The target is an acyl-CoA thioesterase from Pseudomonadota.

Target sequence: MPADTNAYGDIFGGWLVSLMDAAAGLIAARRAKGRAVTVAMDGMQFLHPVKVGDEVSVYGEITRVGRTSMTIQVEAWRRLRESEDTCKVTEAVFTFVAIDENGRPRPVGG

Starting nanobody, numbered sequentially along the chain: QVQLQESGGGLVQAGGSLRLSCAASGSSTSTLPVGWYRQAPGKQREFVAISLIGAAIYAGSVKGRFTISRDNAKNTVYLQMNSLEPEDTAVYYCNVTLGGREYWGQGTQVTVSA

All structures here are modelled, so every effect on binding is a prediction rather than a measurement.

## Trial 1: I57T and Y58M

Problem: Consider I57T with Y58M, in the binder's CDR2. Do they raise, lower or preserve binding?

Solution: They lower predicted binding, so the starting design remains the running best. The pair removes hydrophobic bulk and an aromatic ring, but neither design can be placed reliably on the target, so contacts offer no explanation.

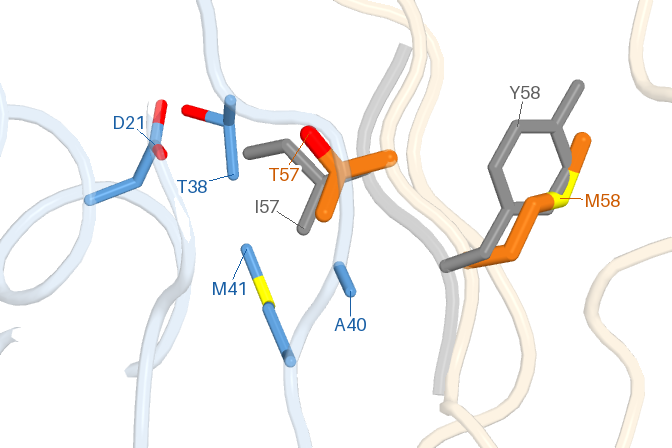
I57T and Y58M near target D21, T38, A40 and M41, with the old binder laid onto the new pose (old side chains gray, new orange, target blue). Only one of the repeated predictions is pictured each time, with dashes for its possible hydrogen bonds; the text follows the consensus of the predictions, so the two can differ.

## Trial 2: A59H

Problem: What is your best estimate: does A59H, in CDR2, strengthen, weaken or preserve binding?

Solution: It strengthens binding, by this estimate, and is carried forward. The binder now has a defined placement, with H59 grazing target G60. So light a contact hardly explains the gain alone.

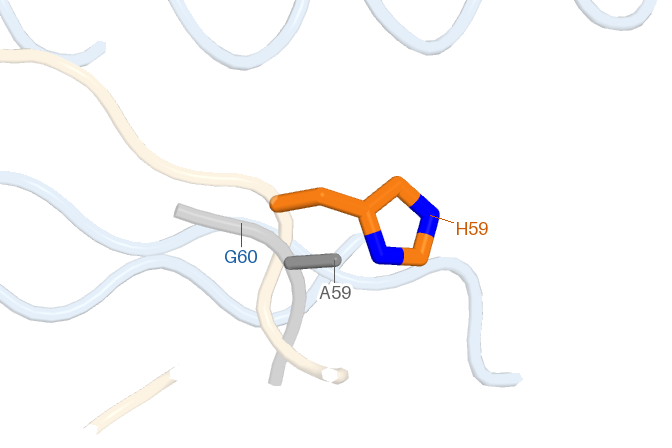
A59H beside target G60.

## Trial 3: I50K and Y58R

Problem: With I50K and Y58R in CDR2, does the binder gain or lose affinity relative to the running best?

Solution: It loses a great deal of predicted affinity. Beforehand, binder I50 rests on L26 of a target helix. Binder Y58 lies against target strand residues S57 and Y59, and its backbone hydrogen-bonds to those of target V58 and G60. The variant has no reliable placement. Burying positive charges may be costly, but neither substitution can be singled out.

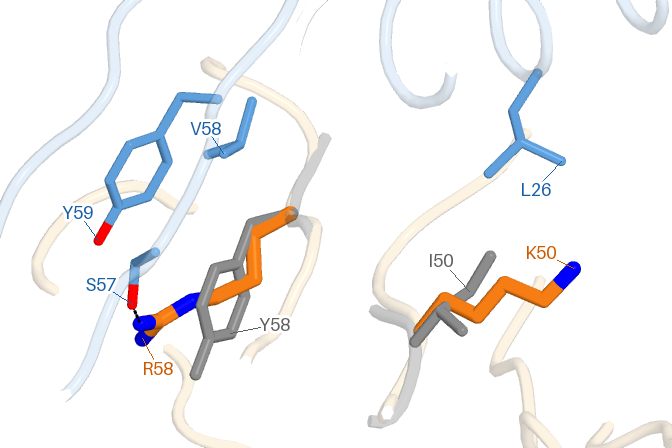
I50K and Y58R with target L26, S57, V58 and Y59.

## Trial 4: I53P

Problem: What's the verdict on I53P, in CDR2?

Solution: Neutral: predicted binding is about the same, and I53 stays. The isoleucine makes no consistent contact, and proline only brushes target M1, suggesting that this side chain contributes little.

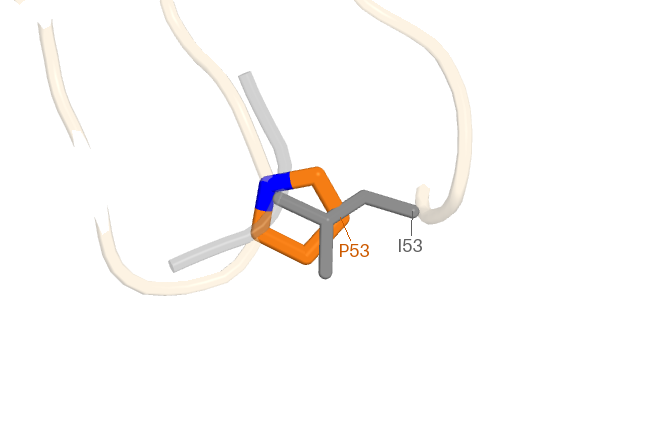
I53P, with no target residue close enough to be drawn.

## Trial 5: A55V and Y58Q

Problem: Would you expect A55V with Y58Q, both in CDR2, to alter the stability of the complex?

Solution: Yes, the complex is predicted to be greatly destabilised. Binder A55 sits against target W15 and V56, and binder Y58 lies along the target strand; after substitution, no dependable binding mode remains. Valine may crowd a small space, or glutamine may poorly replace the ring, or both.

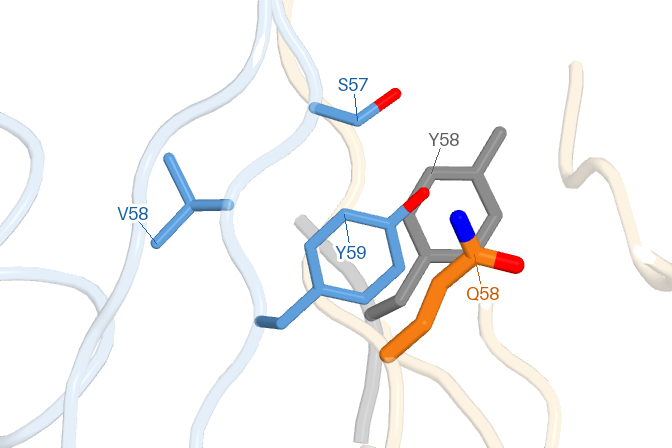
Y58Q with target S57, V58 and Y59.

## Trial 6: L52Y

Problem: Consider L52Y, in CDR2. Does it raise, lower or preserve binding?

Solution: It roughly preserves predicted binding and is not kept. Leucine skims target L19, whereas tyrosine settles against it, and binder G54 gains a backbone hydrogen bond to target V56. Why the added contacts bring no benefit is unclear.

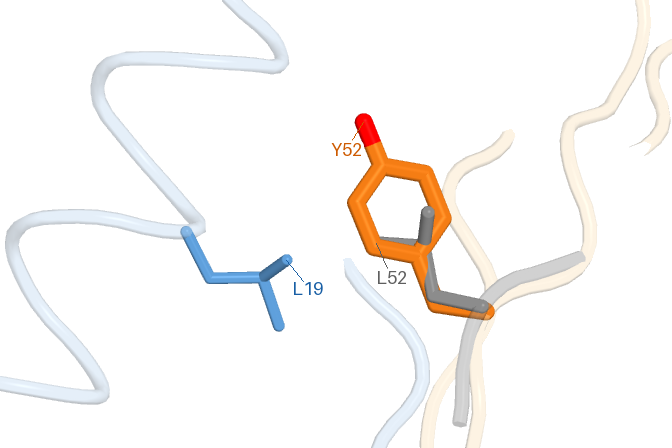
L52Y beside target L19.

## Trial 7: I57Y

Problem: By your estimate, does I57Y strengthen, weaken or preserve binding?

Solution: It weakens predicted binding sharply. Binder I57 nestles against target helix residues L19 and A23, while the tyrosine variant finds no settled position. The ring is probably too bulky for this hydrophobic site.

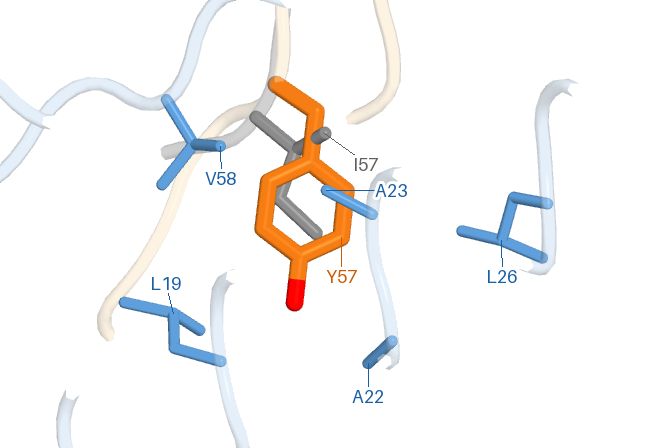
I57Y with target L19, A22, A23, L26 and V58.

## Trial 8: I57D

Problem: Does the I57D variant gain or lose affinity relative to the running best?

Solution: It is predicted to lose affinity heavily. Isoleucine's contacts with target L19 and A23 give way to an uncertain placement. Aspartate is small, so the likely cost is putting a charge against nonpolar side chains.

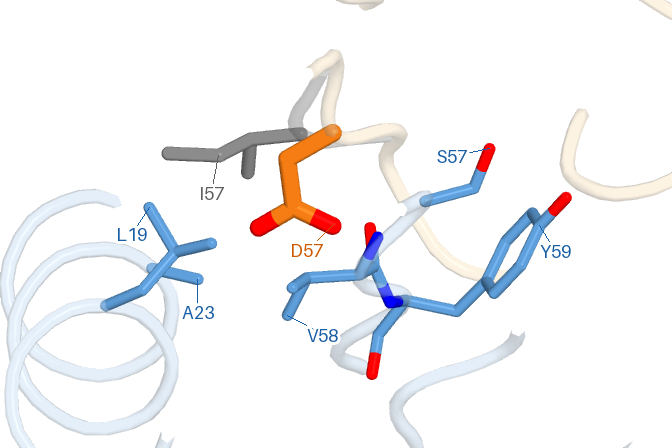
I57D laid onto the earlier design's pose, with target L19, A23, S57, V58 and Y59.

## Trial 9: I50L

Problem: What's the verdict on I50L?

Solution: Favourable: predicted binding improves, and I50L joins A59H in the running best. Leucine touches target L26 more lightly than isoleucine does, so extra contact is not the explanation. Moving the branch away from the backbone may ease the fit.

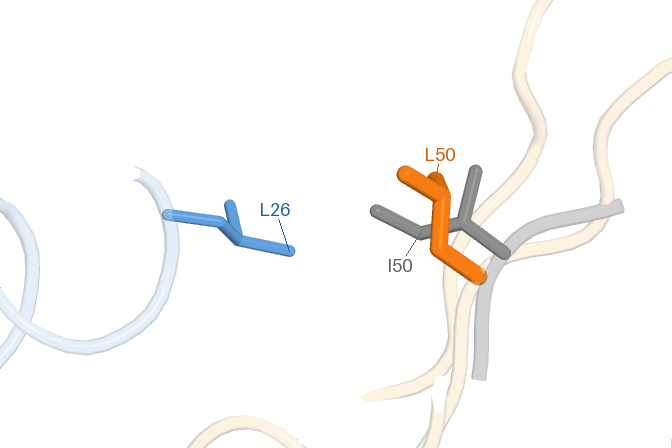
I50L beside target L26.

## Trial 10: G54I

Problem: Would you expect G54I, in CDR2, to alter the stability of the complex?

Solution: Yes, the modelled complex is much less stable. Glycine lightly touches target D54, E55 and V56, whereas isoleucine leans on target W15 instead. The loop may need glycine's small size or backbone freedom to approach the strand.

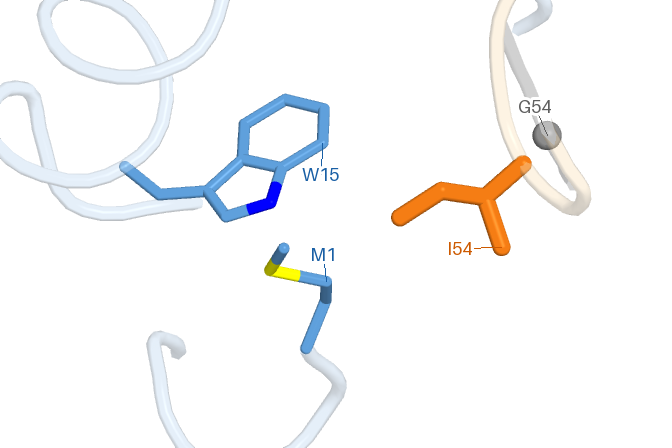
G54I with target M1 and W15.

## Trial 11: L50D

Problem: Consider L50D. Does it raise, lower or preserve binding?

Solution: It lowers predicted binding greatly. Aspartate makes fuller contact with target L26 than leucine does, and binder A55 gains contact with target L19. The cost of stripping water from a carboxylate beside a hydrophobic residue probably outweighs both.

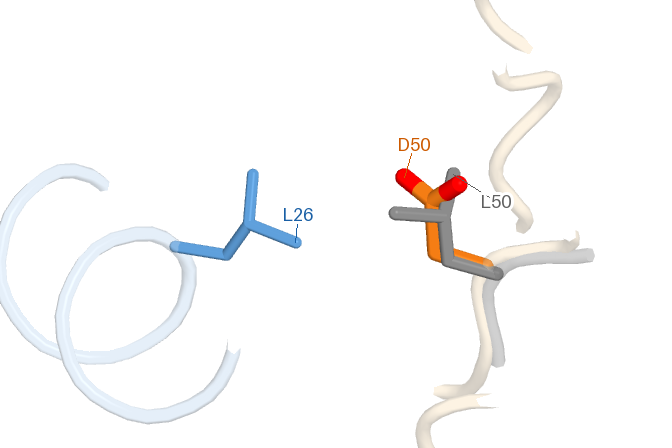
L50D beside target L26.

## Trial 12: I57V and Y58V

Problem: What is your best estimate: do I57V and Y58V together strengthen, weaken or preserve binding?

Solution: They weaken it severely, by this estimate. Binder position 57 keeps target A23 but loses L19. Binder position 58 retains target Y59 and the backbone bond to target V58, but loses target S57 and the bond to target G60. The valines seem too short, though their effects cannot be separated.

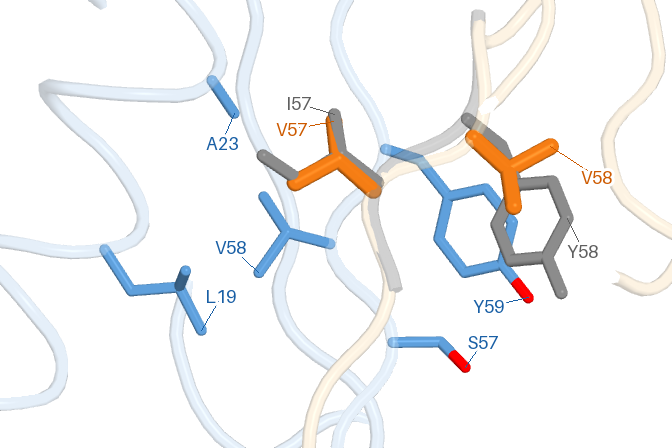
I57V and Y58V with target L19, A23, S57, V58 and Y59.

## Trial 13: A56S and I57L

Problem: With A56S and I57L in CDR2, does the binder gain or lose affinity relative to the running best?

Solution: It gains predicted affinity, and both substitutions are carried forward. Serine keeps alanine's backbone hydrogen bonds to target V56 and V58. Binder position 57 shifts from target L19 and A23 to A22, A23 and V58, while binder A55 picks up target L19. Leucine may fit better between helix and strand, but neither substitution is tested alone.

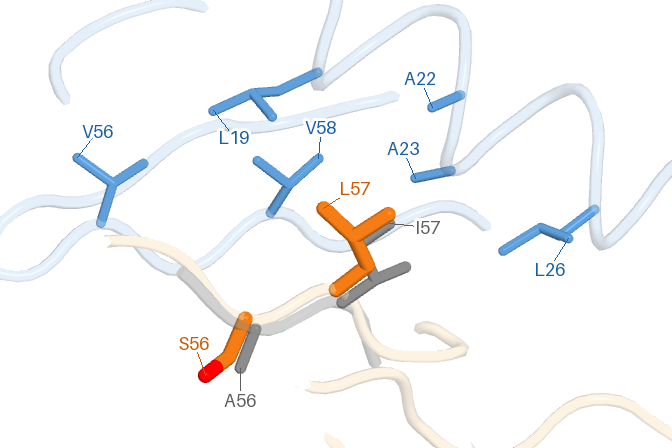
A56S and I57L with target L19, A22, A23, L26, V56 and V58.

## Trial 14: Y58L

Problem: What's the verdict on Y58L?

Solution: Unfavourable, with far weaker predicted binding. Leucine keeps the backbone bonds to target V58 and G60 and still meets target Y59, but loses target S57. Tyrosine's broad ring apparently supplies something that backbone pairing cannot.

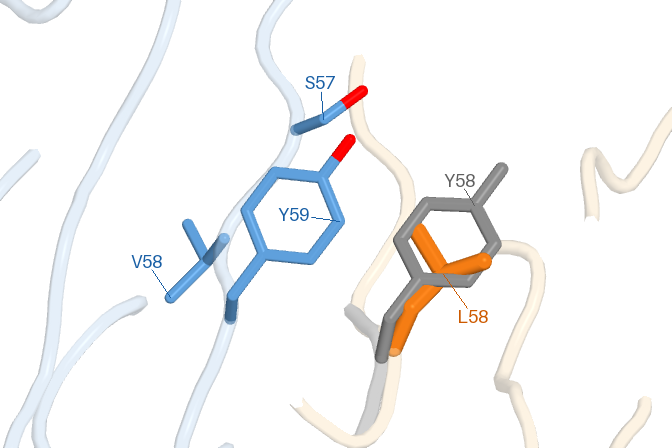
Y58L with target S57, V58 and Y59.

## Trial 15: Y58I

Problem: Would you expect Y58I to alter the stability of the complex?

Solution: Yes, strong destabilisation is predicted. The backbone bonds and the contact with target Y59 survive, but target S57 is again lost, and binder L57 parts from target A22. Hydrophobicity alone seems insufficient to replace tyrosine.

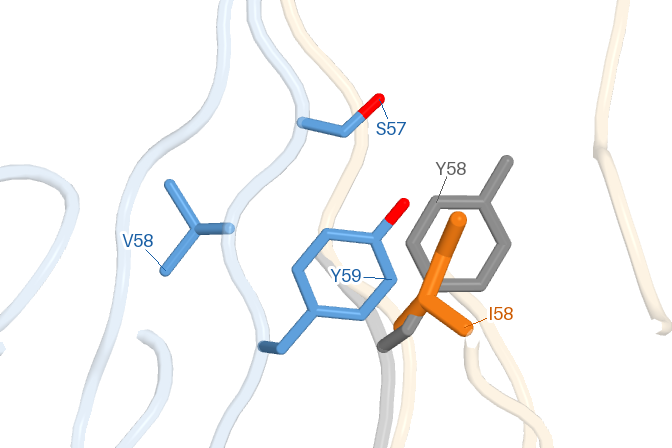
Y58I with target S57, V58 and Y59.

## Trial 16: E102Y

Problem: Consider E102Y, in CDR3. Does it raise, lower or preserve binding?

Solution: It roughly preserves predicted binding, and E102 stays. Glutamate only grazes target R30 and tyrosine makes no lasting contact, suggesting that the opposite charges add little here.

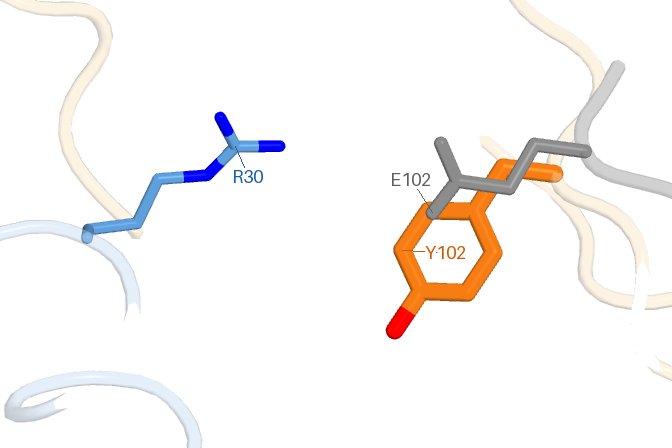
E102Y near target R30.

## The resulting design

The overall best carries I50L, A56S, I57L and A59H. It is predicted to bind far better than the start, through a confidently modelled interface.

Final sequence: QVQLQESGGGLVQAGGSLRLSCAASGSSTSTLPVGWYRQAPGKQREFVALSLIGASLYHGSVKGRFTISRDNAKNTVYLQMNSLEPEDTAVYYCNVTLGGREYWGQGTQVTVSA

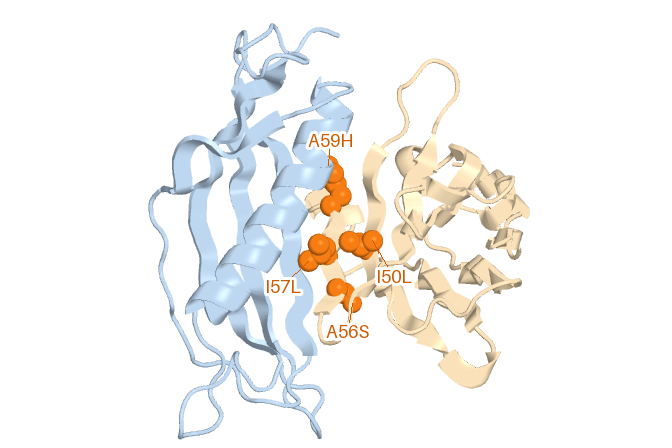
The whole final complex, with the target pale blue, the binder pale orange and side chains that differ from the start as orange spheres.

## What this target wants

The predictions favour a binder that pairs with the target's strand while covering the neighbouring helix. Binder S56, Y58 and G60 form backbone hydrogen bonds along target V56, V58 and G60. Among side chains, the favoured set is leucine at binder position 50, leucine at 57 alongside serine at 56, tyrosine at 58, and histidine at 59, which in the final model rests against target I27 and E61. Binder A55 covers target L19 and V56.

The framework adds contacts that no trial tests. Binder F47 meets target L26 and I27, binder Y37 and W104 lie against target R30, and binder Q44 hydrogen-bonds to that arginine's backbone. Binder K63 contacts target Y59 and W77 and forms a salt bridge with target E75.

On the binder, the predictions argue against aspartate at 50 or 57, a large ring at 57, bulk in place of G54, and replacing Y58. The substitutions tried at 52, 53 and 102 make little predicted difference. Matching shape and polarity appears to matter more than adding contacts.